The target is SinR from Pseudomonas, and the sequence used here may be just one domain of it. The binder is a 126-residue nanobody, numbered sequentially along its chain, as is the target.

Target sequence: MPQYLITYDLHQSGRNYEKVKQGITALGESAKLLESVWLVSHPYTASQIVDHLKVFIDGNDSVAVIELGKNWSTLRVLSEGVTFLKKHRP

Starting nanobody: QVQLQESGGGLVQAGGSLRLSCAASGSLSIGATMGWYRQAPGKEREFVAGILIGGFARYADSVKGRFTISRDNAKNTVYLQMNSLKPEDTAVYYCAVKQSTSSGSTTYYYDVKTYWGQGTQVTVSS

Predicted starting complex, target first:
């Protein structure tokens, strides 16, 4: 089961933070890491996840989906993200 | 809670086709994943196919090219078209809904809960 980092940049006029959260958390087990960064566990490819997320963002918004490697480190991030990382990348 | 009602199982000759249906009701989340699993006698339940609300499908390698999953979001119903059936496809087929729910008191961590149907028997004779 792959895990992904998802990060986004929402344009001021099209800001829809709750909608993008709905799209991200719909993918399954997920945790917030930073203000615009989530971690998810999902069996689809990064491009399929991007296609799913298009429904939840505006045409001026940006999103990136990057599969997690084994090596990770964090400093002063949300504890939920650390819990997710410790679970999936012990 | 989510309730699942499956239909469409039965007996078919090898090379034949069947279409399974599963209607979901109750508190479905907007992004719930719907899918099919199967369990042959003496074996563990295995993934067959899954589909997201946007129509993006995923298949087990053993069924790719033969089975097609589809979803009617207005009816909260998922379908599995099974073509070119083989005796090794014989199993109880289970409809499943997977949806996330917040874990603990915050909205920063979400877990997955899986709801299962009662299963429908598919038997493929040689």
């Amino acid at each position: 089961m792959p895990q992904y980092l998802i990060t986004y940049d929402l344009h001021q006029s099209g800001r829809n933070y709750e909608k993008v959260k709905q799209g991200i958390t719909a993918l399954g087990e997920s945790a917030k890491l930073l203000e615009s960064v989530w971690l998810v566990s999902h069996p689809y490819t990064a491009s399929q996840i991007v296609d799913h997320l298009k429904v939840f963002i505006d045409g001026n918004d940006s999103v990136a989906v990057i599969e997690l490697g084994k090596n990770w480190s964090t400093l002063r991030v949300l504890s939920e993200g650390v819990t997710f990382l410790k679970k999936h990348r012990p | 809670q989510v309730q699942l009602q499956e239909s469409g199982g039965g007996l078919v000759q090898a090379g034949g086709s069947l279409r399974l249906s599963c209607a979901a009701s109750g508190s479905l989340s907007i992004g719930a994943t719907m899918g099919w699993y199967r369990q042959a006698p003496g074996k563990e339940r295995e993934f067959v196919a899954g589909i997201l609300i946007g129509g993006f499908a995923r298949y087990a390698d053993s069924v790719k090219g033969r089975f097609t999953i589809s979803r009617d979001n207005a009816k909260n119903t998922v379908y599995l078209q099974m073509n070119s059936l083989k005796p090794e496809d014989t199993a109880v087929y289970y409809c499943a809904v997977k949806q996330s729910t917040s874990s603990g008191s915050t909205t920063y961590y979400y877990d997955v809960k899986t709801y299962w149907g009662q299963g429908t028997q598919v038997t493929v004779s040689s």

The site has two neighbouring patches. The binder's CDR2 loop faces the target's Pro43, Tyr44 and the helix carrying Asp51 and His52. Its CDR3 loop lies across the target's stretch from Lys21 to Lys32 and reaches the helix carrying Glu80 and Phe84.

Every structure and binding outcome here is a computer prediction, with nothing measured in the lab. Each mutant is made from the best design so far, the incumbent, and compared with it. Mutations are always in the binder.

## Mutant 1: positions 107 and 109

Q: How does a mutant with tyrosine in place of Thr107 and histidine in place of Tyr109 stack up against the starting design?

A: Far behind it in predicted binding. In CDR3, Thr107 hydrogen-bonds to the target's Lys21, while Tyr109 hydrogen-bonds to Glu29 and packs against Ala31, Glu80, Thr83 and Phe84. Histidine may be too small and polar to fill that space, but the mutant cannot be placed reliably, and either mutation could be responsible.

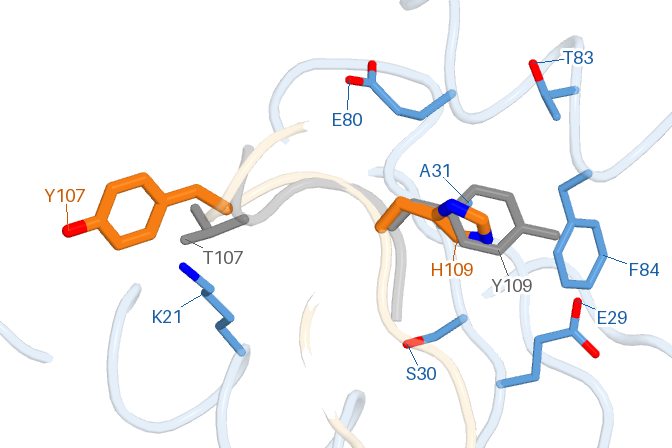
Tyrosine in place of Thr107 and histidine in place of Tyr109, with old side chains gray, new ones orange, and target residues including Lys21, Glu29 and Phe84 blue. In every panel, a dashed line is a polar contact in that particular model; some don't hold up in repeat predictions, and the text doesn't count them.

## Mutant 2: positions 56 and 100

Q: With glycine in place of Phe56 and aspartate in place of Ser100, should we expect the binder to improve?

A: No, expect a steep decline. The binder's Phe56, in CDR2, rests against the target's Tyr44 and Asp51, and glycine removes that ring entirely. Ser100, in CDR3, hydrogen-bonds to the backbone of the target's Thr25, where a negative charge may be unwelcome. No trustworthy complex emerges to test either idea.

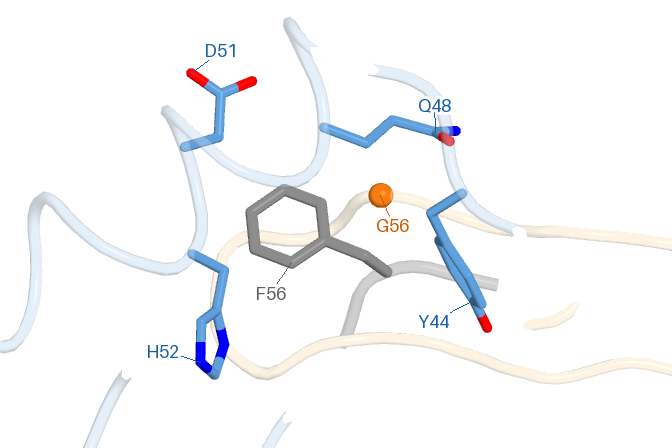
Glycine in place of Phe56, with the target's Tyr44, Gln48, Asp51 and His52.

## Mutant 3: positions 58 and 108

Q: What happens to binding when the binder carries glutamine in place of Arg58 and threonine in place of Tyr108?

A: It probably deteriorates sharply. Arg58 lies against the target's Pro43 and Tyr44. Tyr108 pairs backbone to backbone with the target's Lys32 and packs on Lys32, Leu78 and Glu80. Both replacements are shorter and plausibly cover less surface, though the mutant's position is too uncertain to tell.

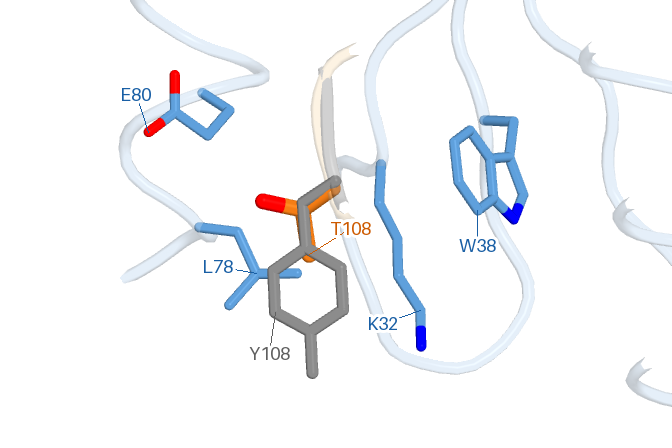
Threonine in place of Tyr108, with the target's Lys32, Trp38, Leu78 and Glu80.

## Mutant 4: positions 50 and 107

Q: Is aspartate in place of Gly50, with lysine in place of Thr107, a gain-of-affinity change?

A: Yes, predicted affinity improves, and this mutant becomes the incumbent. Gly50 only grazes the target's Tyr44, whereas Asp50 packs on it and hydrogen-bonds through both backbone and side chain. Lys107 keeps the backbone bond to the target's Lys21 but loses threonine's side-chain bond.

Elsewhere in the binder, Arg58 gains a backbone hydrogen bond to Tyr44, and Tyr110 now bonds to Lys21. A firmer hold on Tyr44 is a plausible explanation, although the mutations are not tested separately.

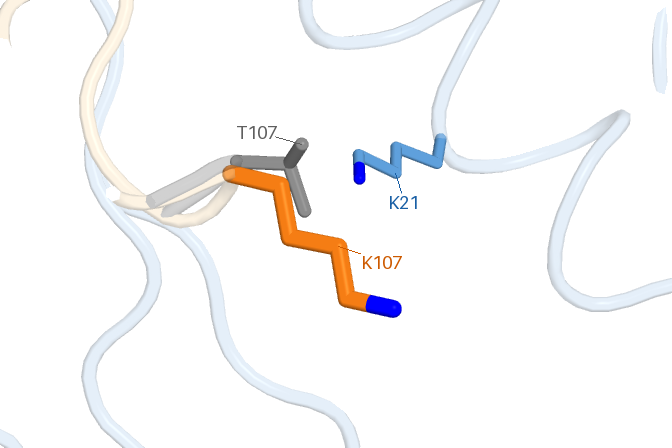
Lysine in place of Thr107, with the target's Lys21.

## Mutant 5: positions 54 and 56

Q: How does a mutant with asparagine in place of Gly54 and tyrosine in place of Phe56 compare with the incumbent?

A: It is predicted to be ahead, and both mutations carry forward. Gly54 merely brushes the target's Val55, while Asn54 hydrogen-bonds to the backbone of Asp51. In the incumbent, the binder's Phe56 packs only on Asp51. Tyr56 also packs on Tyr44 and Gln48, bonds to Tyr44 through its backbone, and hydrogen-bonds to Asp51. Both new side chains can donate hydrogen bonds, which seems to suit this acidic spot.

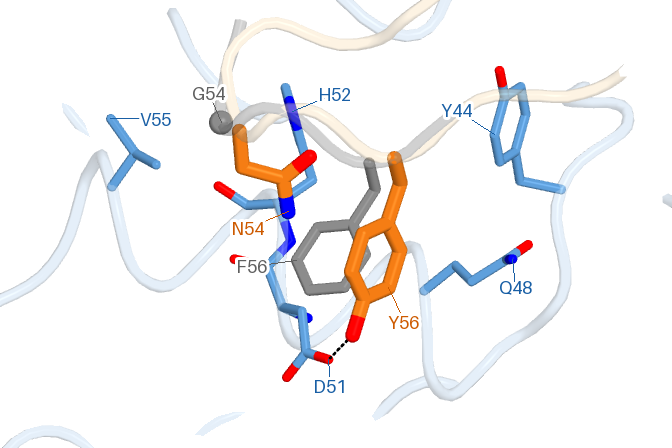
Tyrosine in place of Phe56 and asparagine in place of Gly54, with the target's Tyr44, Gln48, Asp51 and Val55.

## Mutant 6: positions 29 and 53

Q: Should we expect a better binder with phenylalanine in place of Ser29 and serine in place of Ile53?

A: Yes, improvement is expected, making this the new incumbent. Position 29, in CDR1, has no lasting contact with the target before or after. Ile53 skims the target's His52 and Phe56, and Ser53 skims only His52. These contacts do not explain the gain.

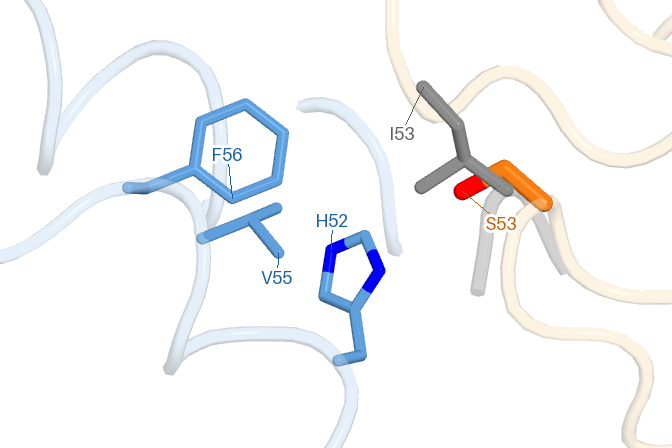
Serine in place of Ile53, with the target's His52, Val55 and Phe56.

## Mutant 7: positions 30 and 56

Q: What happens to binding with serine in place of Ile30 and phenylalanine in place of Tyr56?

A: It probably weakens greatly. The binder's Ile30 packs on the target's Phe56, a hydrophobic contact that serine loses. At binder position 56, phenylalanine keeps the packing and the backbone bond but lacks the hydroxyl needed to bond to the target's Asp51. Either loss, or both, could account for the drop.

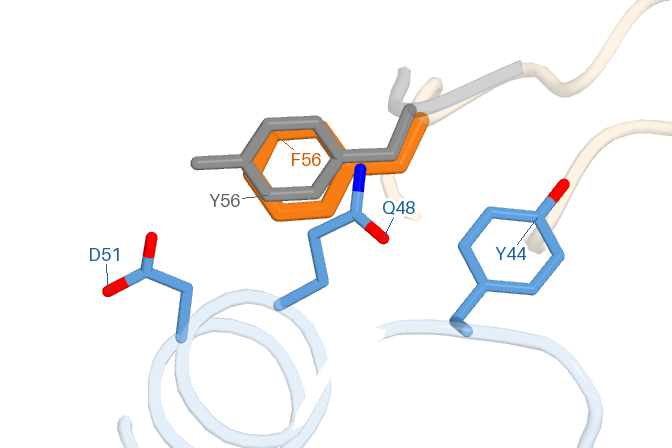
Phenylalanine in place of Tyr56, with the target's Tyr44, Gln48 and Asp51.

## Mutant 8: positions 54 and 56

Q: Does tyrosine in place of Asn54, with glutamate in place of Tyr56, bring a gain of affinity?

A: No, predicted affinity falls a long way. The binder shifts on the target. Position 54, by now only lightly touching the Asp51 helix, moves to the target's Glu35, and Glu56 leaves Tyr44 and Asp51 for a salt bridge with Lys21. The binder's Ile30, Tyr110 and Val112 lose contacts too. One new salt bridge appears to be poor compensation for a displaced interface.

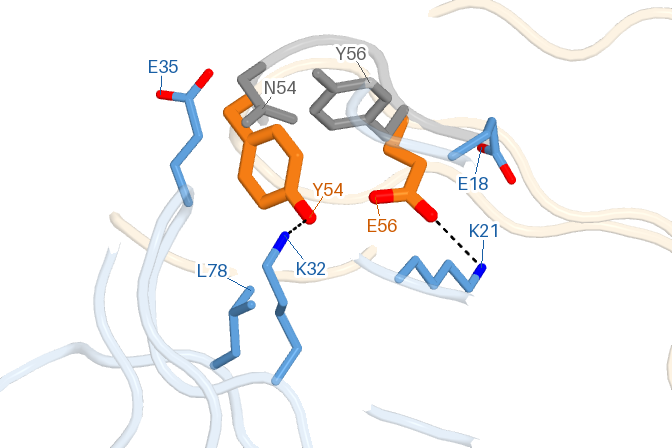
Glutamate in place of Tyr56 and tyrosine in place of Asn54, with the old binder laid onto the new pose near the target's Lys21 and Glu35.

## Mutant 9: positions 53, 54 and 109

Q: How does the binder stack up with asparagine in place of Ser53, aspartate in place of Asn54 and isoleucine in place of Tyr109?

A: Far behind the incumbent in the prediction, and with no dependable pose. Ser53 and Asn54 make only glancing contacts, though aspartate would put a negative charge near the target's Asp51. Isoleucine lacks both the ring and the hydroxyl that Tyr109 brings to the area around the target's Glu29 and Phe84, making it a likely but unproven cause.

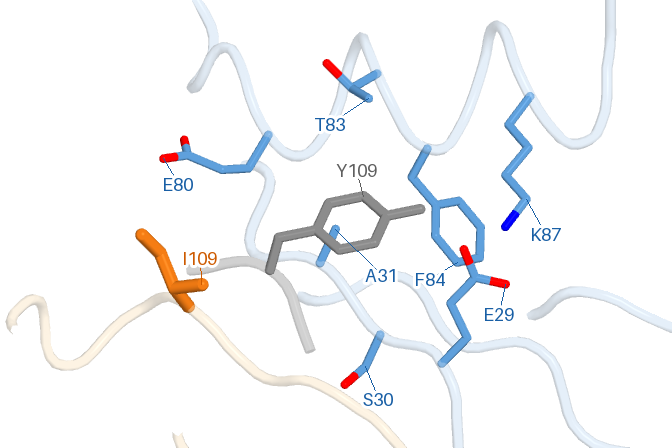
Isoleucine in place of Tyr109, with the mutant laid onto the earlier design's pose beside the target's Glu29, Glu80, Thr83 and Phe84.

## Mutant 10: positions 58 and 100

Q: If we introduce glycine in place of Arg58 and aspartate in place of Ser100, should the binder improve?

A: No, expect a large decline. Glycine removes the side chain covering the target's Pro43 and Tyr44. Aspartate, unlike serine, normally cannot donate a hydrogen bond to a backbone carbonyl, which may matter at the target's Thr25. The complex is too uncertain to separate these effects.

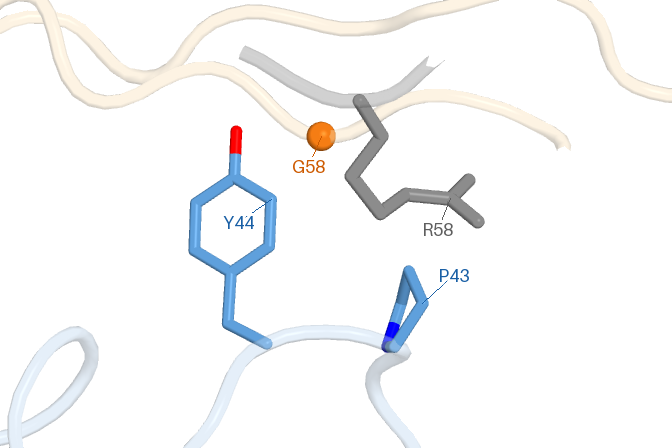
Glycine in place of Arg58, with the target's Pro43 and Tyr44.

## Mutant 11: positions 52, 110 and 112

Q: What happens to binding with methionine in place of Leu52, tryptophan in place of Tyr110 and threonine in place of Val112?

A: It probably improves, and all three mutations enter the incumbent. Leu52 packs on the target's Tyr44, while the longer, flexible Met52 also reaches Gln48 and His52. Trp110 gives up tyrosine's hydrogen bond to the target's Lys21 but keeps the backbone pairing with Ser30 and the packing on Lys21, Thr25 and Trp38.

Thr112 trades valine's packing on the target's Gly28 and Glu29 for a hydrogen bond to the Glu29 backbone, and the binder's Ser100 settles against Gly28. Fuller packing and the new bond may both contribute.

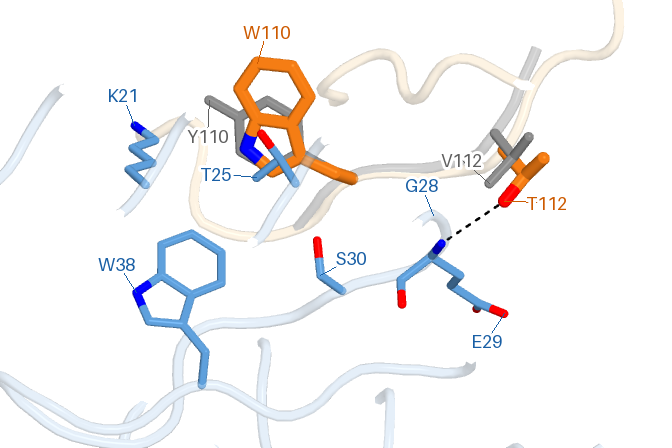
Tryptophan in place of Tyr110 and threonine in place of Val112, with the target's Lys21, Thr25, Glu29 and Trp38.

## Mutant 12: positions 53 and 56

Q: Is alanine in place of Ser53, with aspartate in place of Tyr56, a gain-of-affinity change?

A: No, it greatly reduces predicted affinity. Ala53 loses only a faint touch on the target's His52. Asp56 still meets the target's Tyr44 and Gln48, but the hydrogen bond to Asp51 gives way to two negative charges close together, a likely source of repulsion. The binder's Ile30 also leaves the target's Phe56.

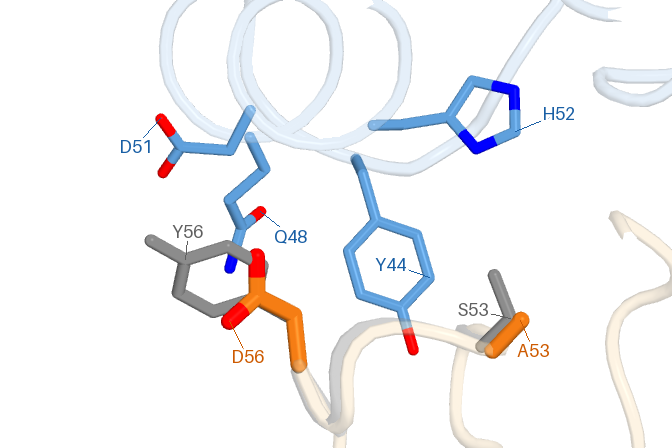
Aspartate in place of Tyr56 and alanine in place of Ser53, with the target's Tyr44, Gln48, Asp51 and His52.

## Mutant 13: positions 51 and 109

Q: How does a mutant with leucine in place of Ile51 and leucine in place of Tyr109 stack up against the incumbent?

A: Far behind it in modelled binding. Position 51 just brushes the target's Tyr44 either way. Leu109 retains packing on the target's Glu80 but loses Glu29, Ala31, Thr83 and Phe84. That contrast points to position 109, where hydrophobicity alone seems not to replace tyrosine's reach and hydroxyl.

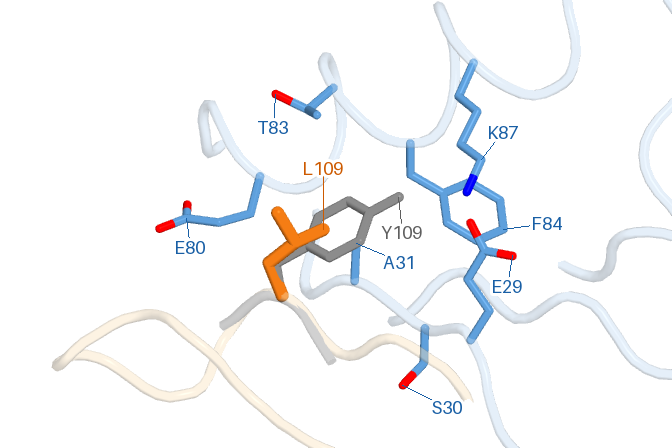
Leucine in place of Tyr109, with the target's Glu29, Ala31, Glu80, Thr83 and Phe84.

## Mutant 14: positions 111 and 112

Q: With arginine in place of Asp111 and asparagine in place of Thr112, should we expect improvement?

A: No, expect no meaningful change, so the incumbent stays. Asp111 sits near the target's negative Glu29, but Arg111 ends up near the positive Lys87, apparently exchanging one repulsion for another. Asn112 keeps the hydrogen bond to the Glu29 backbone and adds packing on that residue.

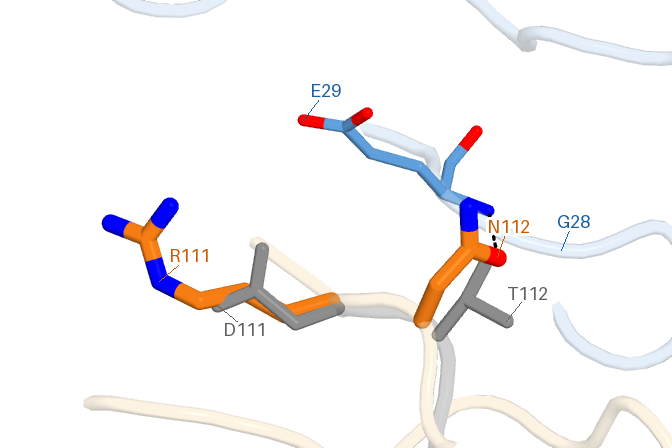
Asparagine in place of Thr112 and arginine in place of Asp111, with the target's Gly28 and Glu29.

## Mutant 15: positions 56 and 58

Q: What happens to binding when the binder carries histidine in place of Tyr56 and phenylalanine in place of Arg58?

A: It probably deteriorates severely, and no convincing pose is found. Both original residues hold the target's Tyr44. Histidine may be too short to span Tyr44 and Asp51, and a rigid phenyl ring may not follow arginine's path along Pro43.

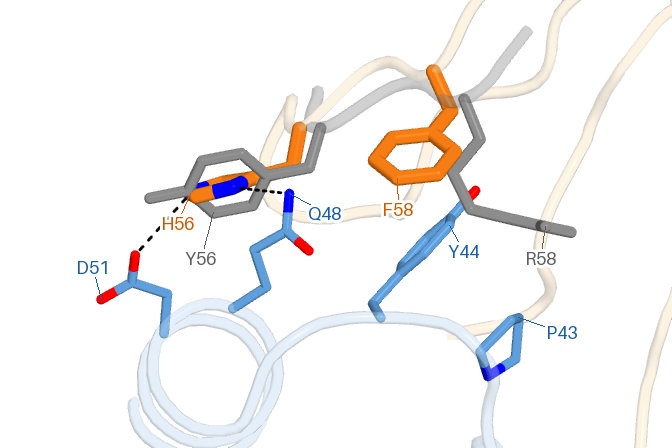
Histidine in place of Tyr56 and phenylalanine in place of Arg58, with the target's Pro43, Tyr44, Gln48 and Asp51.

## Mutant 16: positions 50, 58 and 108

Q: Do threonine in place of Asp50, threonine in place of Arg58 and isoleucine in place of Tyr108 together raise affinity?

A: No, predicted affinity drops steeply. The mutations alter two residues that grip the target's Tyr44 and remove the ring lying on its Lys32, Leu78 and Glu80. Both patches are probably disturbed, but the mutant cannot be positioned well enough to assign blame.

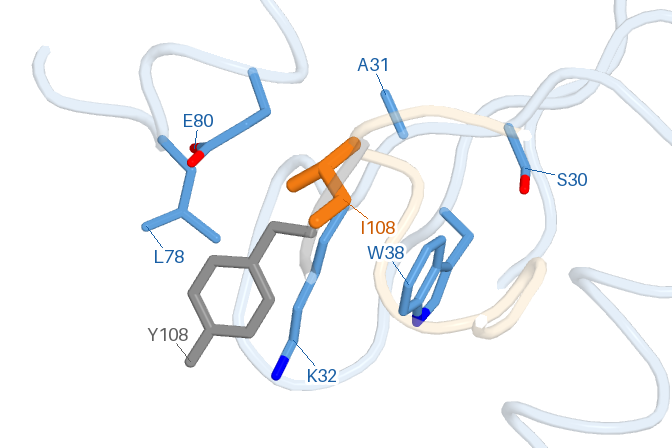
Isoleucine in place of Tyr108, with the mutant laid onto the earlier design's pose beside the target's Lys32, Leu78 and Glu80.

## The resulting design

The best design is mutant 11, which also carries the mutations of mutants 4, 5 and 6. Its interface is modelled with confidence, and its predicted binding is far better than the starting design's.

Final sequence: QVQLQESGGGLVQAGGSLRLSCAASGSLFIGATMGWYRQAPGKEREFVADIMSNGYARYADSVKGRFTISRDNAKNTVYLQMNSLKPEDTAVYYCAVKQSTSSGSTKYYWDTKTYWGQGTQVTVSS

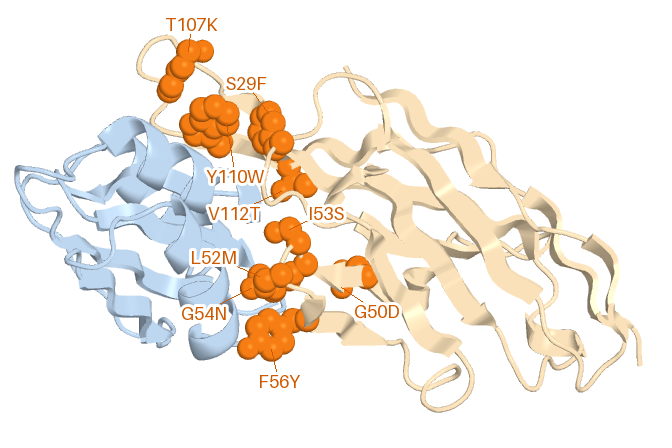
The whole final complex, with the target pale blue, the binder pale orange and side chains that differ from the start as orange spheres.

## What this target wants

Because the mutations come in groups, preferences at single positions are inferences. Around the target's Tyr44, the predictions favor a hydrogen-bonding aspartate at binder position 50, a flexible methionine at 52 and a long arginine at 58. At 56 they favor tyrosine, which both packs and bonds to the target's Asp51. The binder's Ile30 adds hydrophobic contact with the target's Phe56.

In CDR3, they favor large aromatics: Tyr108 over the target's Lys32 and Leu78, Tyr109 between Glu29 and Phe84, and Trp110 against Lys21, Thr25 and Trp38. Positions 108 and 110 also pair with the target's backbone. Small, neutral hydrogen-bonding side chains suit positions 100, 106 and 112, which meet the target's Thr25, Glu80 and Glu29 respectively.

The predictions argue against acidic residues at binder positions 56 and 100, and against replacing Arg58, Tyr108 or Tyr109 with the smaller side chains tried here, since every mutant containing such a change is computed to bind far worse.